Designing a minibinder against a Vibrio DUF5329 protein

The target is a DUF5329 domain-containing protein from Vibrio, or possibly one domain of it.

Target sequence: MKAKWTLLLTLSILPTFALAGVEQDISTLIKRVEQSSCTFIRNGKSYTNQEAAEHMRNKWDYAKDDVDSVDVFIKEVASKSWLSGKPYWVDCQEERITSEEWLTSLMRTTDHIQ

Starting binder, 79 residues: VPPPPRRYGPSREVNRLAFRLKDLVAPDSTASPAEVRRLAAELRRARARELANGVIFFPDVQDDLEGFFAAADEGRPFV

The two are predicted to dock like this:
């Protein structure tokens, strides 16, 4: 979606630090997924925390040119199936909420881990 | 020489067939059961060829495809 004519020129000028901040925040979120005690549900199938983290890393790597914020990562990569559009769910301690809601809450906690 | 890139699918062919099957198993579809089963079989063969060629399908894409196949096999809409 980015204009092709700006790619080469902006790479030399683009502040790499801002992109590194987003990449670090996404990486931290994925580590928090891996460290959770939750079950992750896609299309009615259950996956472990380790499987969910690996899935998110692989989808992020595939889509990384289109992911320019943590919010885009949460909404477009980590929280729904790409063909069906069905939302992912997270089941923690007998409570099931959407992956989007759960990951958003982790982002707030990650902001306080400084 | 860099290592071969990972090839995440689906290809254009598998993607097109997947969206066609999704439409045929949608709640508002009027497709006959025979048409649905024929398209599902075509898509299964296309996926099998890509897997044999080393294409990797994301788990959510695989789950979506299996959902479409189950709807087709059972003669019910995908919801």
């Amino acid at each position: 979606m980015k204009a092709k004519w700006t790619l080469l020129l902006t790479l030399s000028i683009l502040p790499t630090f801002a992109l590194a901040g987003v990449e670090q925040d996404i990486s931290t979120l994925i580590k928090r997924v891996e460290q959770s005690s939750c079950t992750f549900i896609r299309n009615g199938k259950s996956y472990t925390n380790q499987e969910a983290a690996e899935h998110m890393r692989n989808k992020w790597d595939y889509a990384k040119d289109d992911v320019d914020s943590v919010d885009v990562f949460i909404k477009e990569v980590a929280s729904k199936s790409w063909l069906s559009g069905k939302p992912y769910w997270v089941d923690c301690q007998e409570e099931r909420i959407t992956s989007e809601e759960w990951l958003t809450s982790l982002m707030r906690t990650t902001d306080h881990i400084q | 020489v860099p290592p071969p890139p990972r090839r995440y699918g689906p290809s254009r062919e598998v993607n097109r067939l997947a969206f066609r099957l999704k439409d045929l198993v949608a709640p508002d579809s009027t497709a006959s059961p025979a048409e649905v089963r024929r398209l599902a079989a075509e898509l299964r063969r296309a996926r099998a060829r890509e897997l044999a060629n080393g294409v990797i399908f994301f788990p959510d894409v695989q789950d979506d495809l299996e959902g479409f196949f189950a709807a087709a096999d059972e003669g019910r809409p995908f919801v």

The target's site spans a helical face (H55, N58, K59, Y62), a loop running from K80 to Y88, and a patch formed by N43, K45 and Y47. The binder meets it with its first and third helices and several loops. All structures and outcomes here are computed predictions, plausible but untested by experiment. Each design modifies the running best, initially the starting binder.

1. D60T+V61M scores above the starting binder. In the binder's third helix, T60 gives up the aspartate's salt bridge to target K59, keeps a hydrogen bond to target Y88 and adds a backbone bond to target N43. M61 rests against target L83, as the valine did. Neither substitution can be credited alone, and both carry forward.

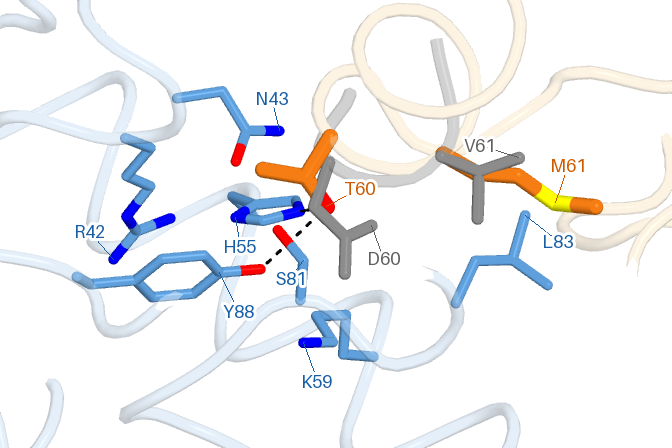
D60T+V61M near target N43, K59, L83 and Y88, with old side chains gray, new ones orange and target residues blue. Here and below, any dashes link polar atoms that lie close in one sampled model; the text goes by what most predictions agree on, which may be fewer bonds.

2. Y8T+P10Q brings a large predicted loss. In the binder's opening loop, Y8 hydrogen-bonds to target N58, while P10 lies against target Y62 and bonds to it through the backbone. The variant has no reliable placement, perhaps because a shorter side chain and a looser backbone unsettle this loop.

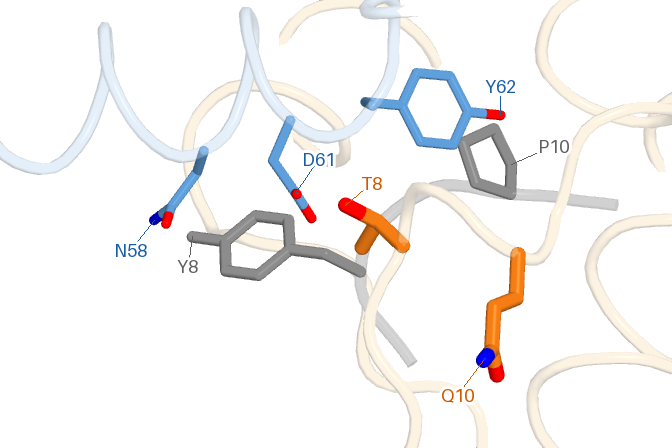
Y8T+P10Q beside target N58, D61 and Y62.

3. K22Q+F78I scores far below the running best. Binder K22, in the first helix, donates a hydrogen bond to the backbone of target L83, and F78, in the binder's tail, covers target S84 and K86. Removing the charge and the ring may loosen the hold on that target loop, though the new arrangement is too uncertain to read.

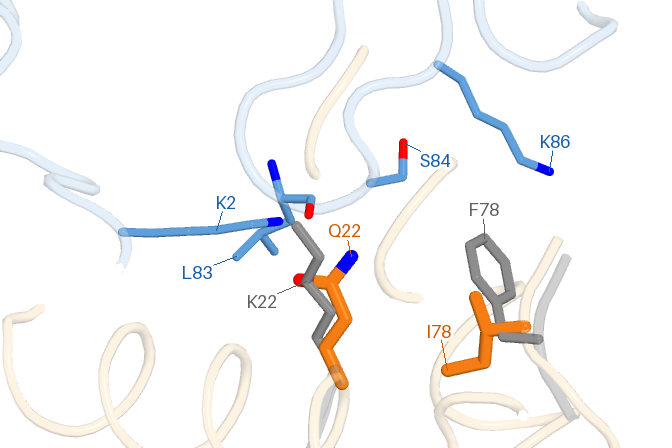
K22Q+F78I overlaid on the earlier pose, near target L83, S84 and K86.

4. F19Q+F58W+F78L gives a large predicted loss, with no dependable bound structure. Binder loop residue F58 normally nestles among target H55, N58, K59, Y62 and W82, where tryptophan may be too bulky. However, the binder also loses the F19 ring beside target L83 and the F78 ring beside target S84, so the cause is unresolved.

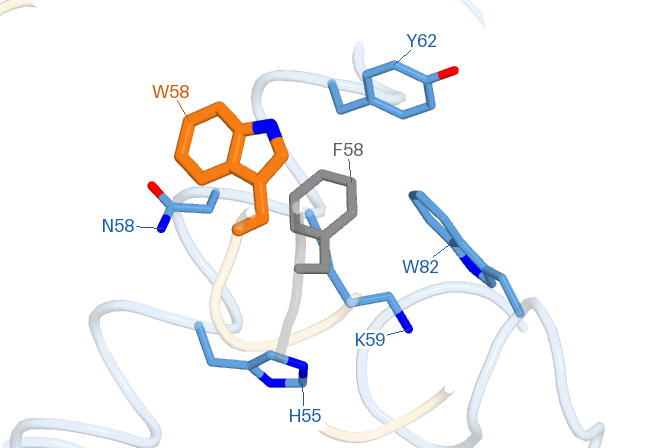
F58W among target H55, N58, K59, Y62 and W82.

5. Y8L+P59K+F78Y scores far below the running best. Binder L8 still touches target N58 but lacks tyrosine's hydrogen bond. Binder K59 leans on target Y47, which the proline only grazed, and binder Y78 bonds to target K86 while leaving S84. Binder M61 also parts from target L83. The new contacts apparently fail to repay the lost ones.

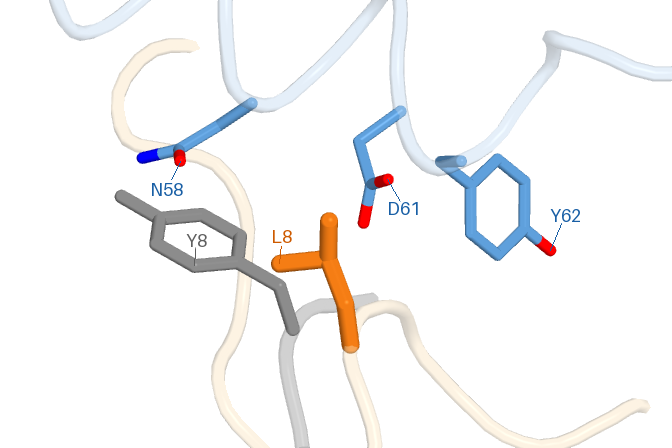
Y8L beside target N58, D61 and Y62.

6. F19L+T60D scores about level with the running best and is not kept. In the binder's first helix, the smaller L19 only brushes target L83. Binder D60 trades threonine's contacts with target R42 and H55 for a hydrogen bond to target S81. The effects may cancel, or both may be small.

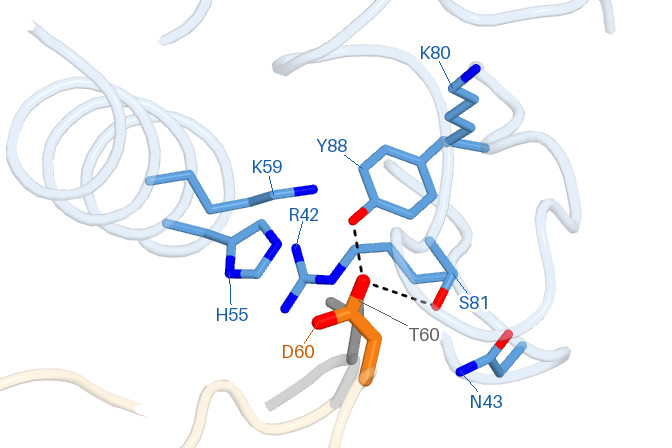
T60D near target R42, N43, H55, S81 and Y88.

7. With P10Y+D64M comes a large predicted loss, and the binder's position becomes uncertain. D64, on the binder's third helix, hydrogen-bonds to both the side chain and backbone of target S84, a role methionine is poorly suited to fill. Replacing binder P10 beside target Y62 may also contribute.

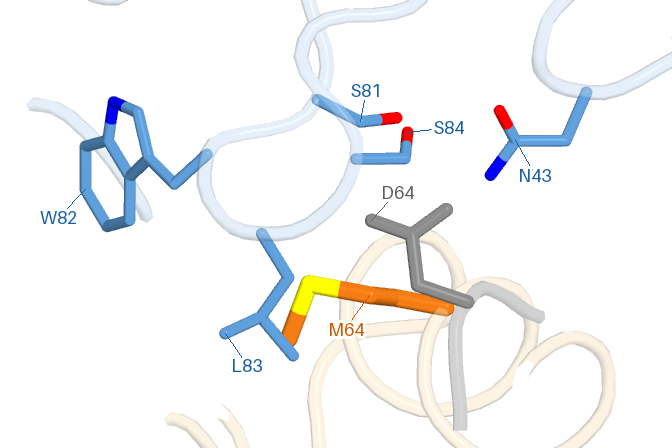
D64M overlaid on the earlier pose, near target N43, L83 and S84.

8. F58Y+L65M scores far below the running best and yields no convincing complex. Tyrosine adds a hydroxyl where binder F58 is closely surrounded, possibly leaving it without room or a partner. Methionine replaces the branched binder L65 against target L83, and either change could be responsible.

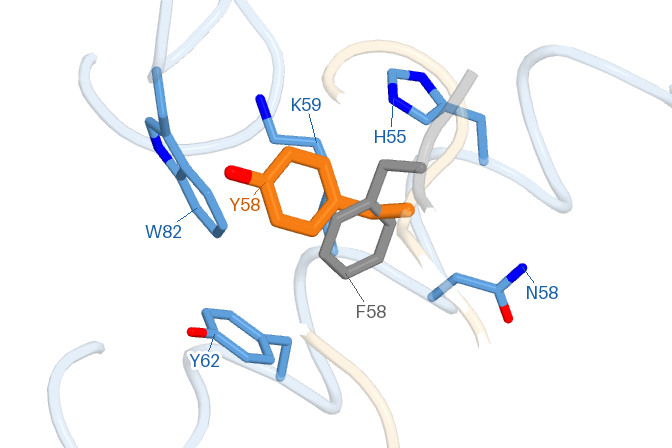
F58Y among target H55, N58, K59, Y62 and W82.

9. Y8D+F19Y is a predicted loss. Binder Y19 keeps a ring against target L83 and adds a hydrogen bond to the backbone of target W82. But binder D8 lets go of target N58, and binder P10 loses its backbone bond to target Y62, suggesting that the cost lies in the opening loop.

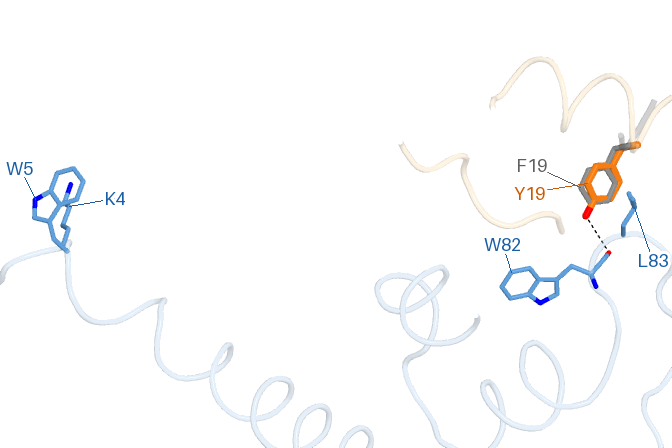
F19Y beside target W82 and L83.

10. D63N+L65Y produces a large predicted loss. Neutral asparagine cannot reproduce the salt bridge from binder D63 to target K45, and tyrosine may crowd the spot where binder L65 meets target L83. Both explanations are inferences, since the variant cannot be placed with confidence.

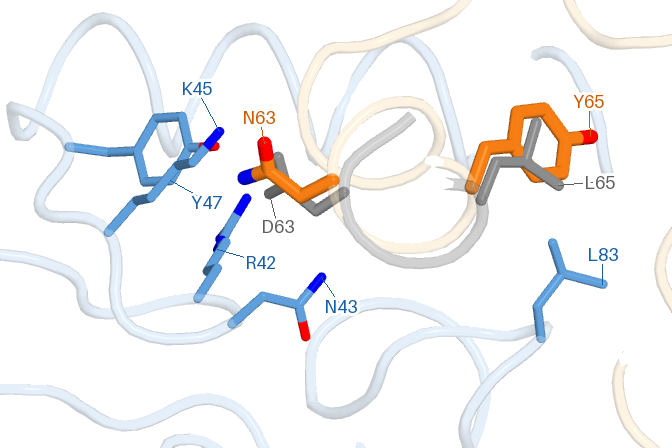
D63N+L65Y overlaid on the earlier pose, near target N43, K45 and L83.

11. P10W+F58G scores far below the running best, leaving the bound geometry unresolved. Glycine removes the binder ring that fills the space between target H55, Y62 and W82, probably leaving a cavity. Tryptophan meanwhile replaces the binder's compact proline beside target Y62.

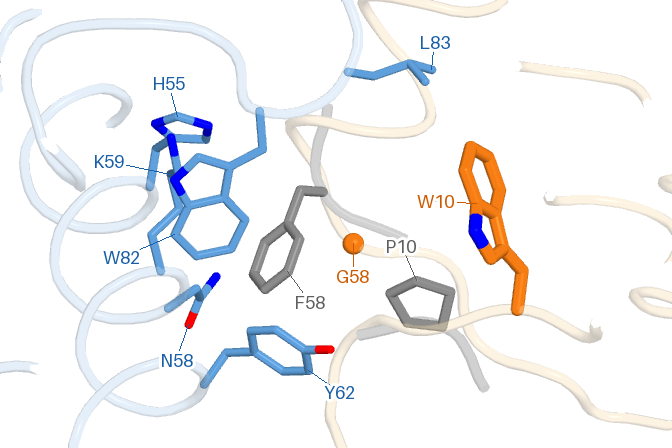
P10W+F58G near target H55, N58, Y62 and W82.

12. For K22Q+F68E, the predicted loss is large and no trustworthy pose emerges. Binder K22 and F68 both touch target L83, and glutamate would put a charge beside that hydrophobic side chain. K22Q also features in design 3, which casts suspicion on it without isolating it.

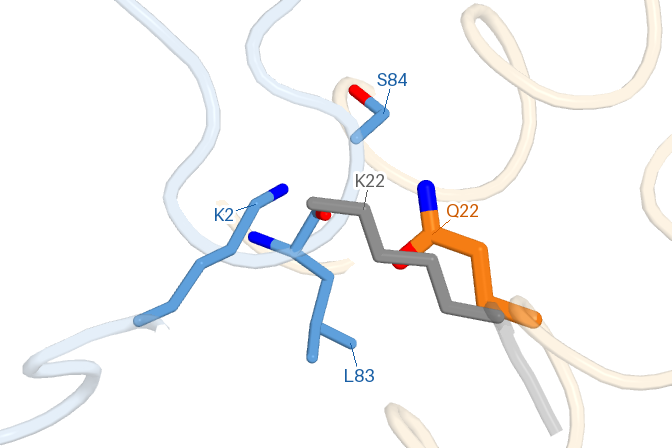
K22Q overlaid on the earlier pose, near target L83 and S84.

13. Y8N+P10W scores far below the running best. As in design 2, the binder residues facing target N58 and Y62 change together and the docking becomes unreliable. Asparagine can form hydrogen bonds but lacks tyrosine's reach, while tryptophan lacks proline's backbone restraint. Either could matter.

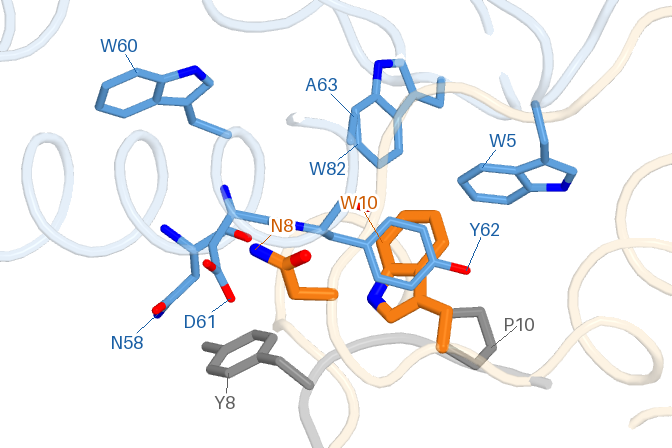
Y8N+P10W overlaid on the earlier pose, near target N58, D61 and Y62.

14. T60D+G67R+F68L delivers a predicted gain, and all three third-helix substitutions carry forward. Binder D60 adds a hydrogen bond to target S81 while retaining those to N43 and Y88. Binder L68 only skims target L83, and R67, replacing a glycine with no steady contact, brings a like charge near target K86. Neither looks helpful, and T60D also appears in the level-scoring design 6, so the contacts do not fully explain the gain.

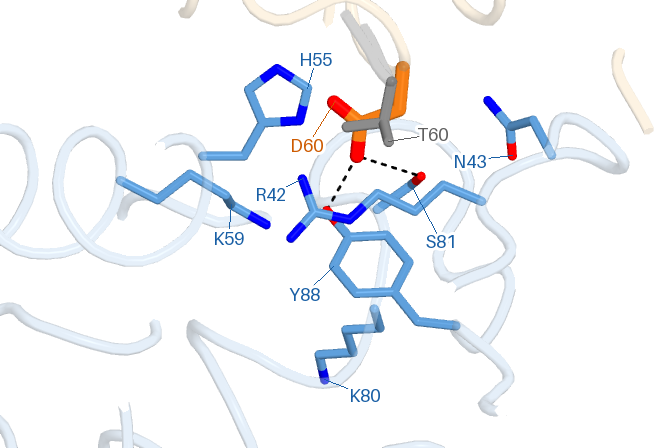
T60D beside target N43, H55, S81 and Y88.

15. A18P+L65I incurs a large predicted loss, with no clear binding mode. Binder A18 and L65 both sit against target L83. Proline may distort the binder's first helix, and isoleucine, branching closer to the backbone, may fit the third less well than leucine.

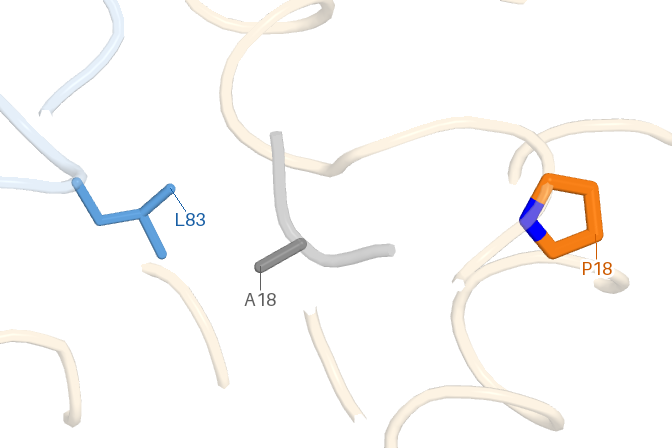
A18P overlaid on the earlier pose, beside target L83.

16. N15W+D23V+D60Y scores far below the running best and cannot be positioned reliably. In the binder's first helix, N15 only grazes target Y62 and D23 has no steady partner. Binder D60 bonds to target N43, S81 and Y88, so forcing a large ring into that polar niche is a plausible cause, though W15 adds bulk too.

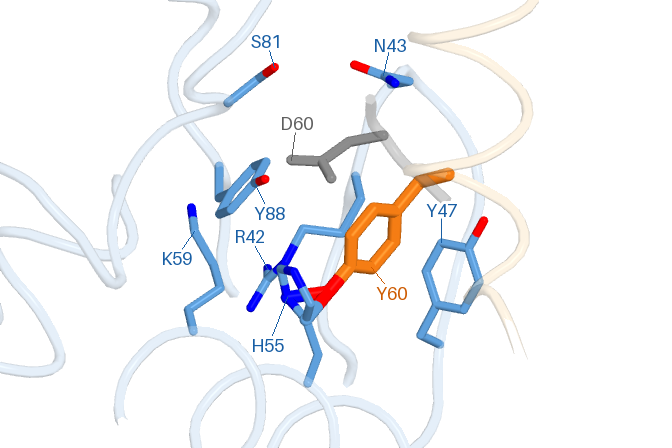
D60Y among target N43, H55, S81 and Y88.

17. V14F+V36I scores above the running best and is kept. These positions, in the binder's first and second helices, make no lasting target contact before or after. Elsewhere, binder Y8 loses its hydrogen bond to target N58, and binder A18 and M61 leave target L83. The contacts do not explain the gain, although better packing within the binder is a possibility.

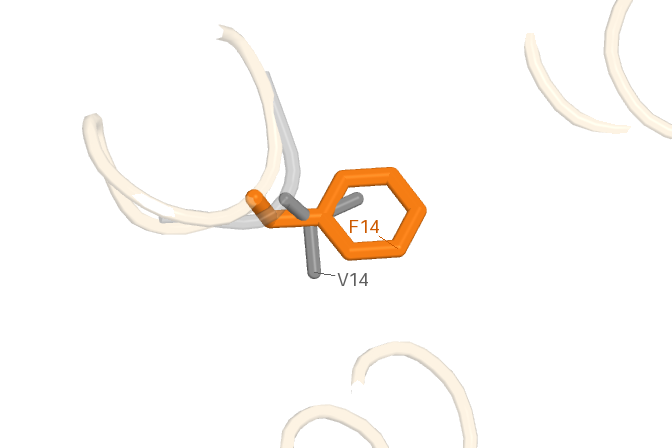
V14F, with no target residue close enough to be drawn.

Design 17 is the overall best and scores far above the start, with a confidently predicted interface. It carries V14F+V36I+V61M+G67R+F68L, position 60 having returned to aspartate.

Final binder: VPPPPRRYGPSREFNRLAFRLKDLVAPDSTASPAEIRRLAAELRRARARELANGVIFFPDMQDDLERLFAAADEGRPFV

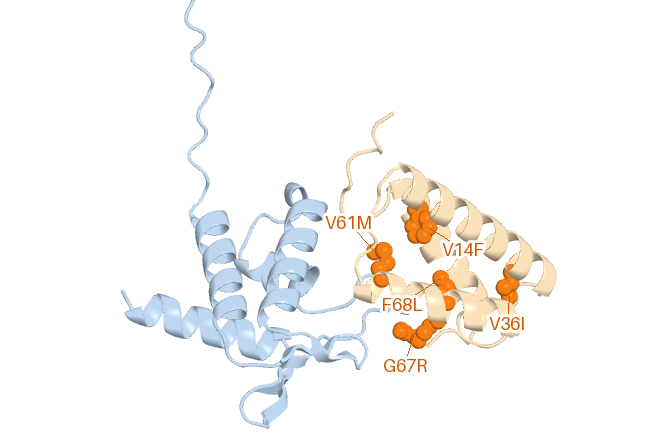
The final complex, with the target pale blue, the binder pale orange and side chains that differ from the start as orange spheres.

For this target, the predictions favor a binder with phenylalanine at 58, set between the target's helical face and W82, and hydrophobic side chains at 19 and 65 around target L83. Polar contacts frame these: binder K22 reaches the backbone of target L83, binder D63 pairs with target K45, and binder D64 bonds to target S84. Binder position 60 suits a small polar residue, aspartate or threonine, that can bond to target Y88. At the edges, the predictions favor keeping binder Y8 and P10 against target N58 and Y62, and binder F78 against target S84.

They disfavor designs that resize binder F58, replace Y8 or P10, neutralize K22, D63 or D64, put a bulky ring at 60, or bring a helix proline or an extra acidic group beside target L83. Every design changes several residues at once, so these preferences are inferred from combinations rather than established for any single position.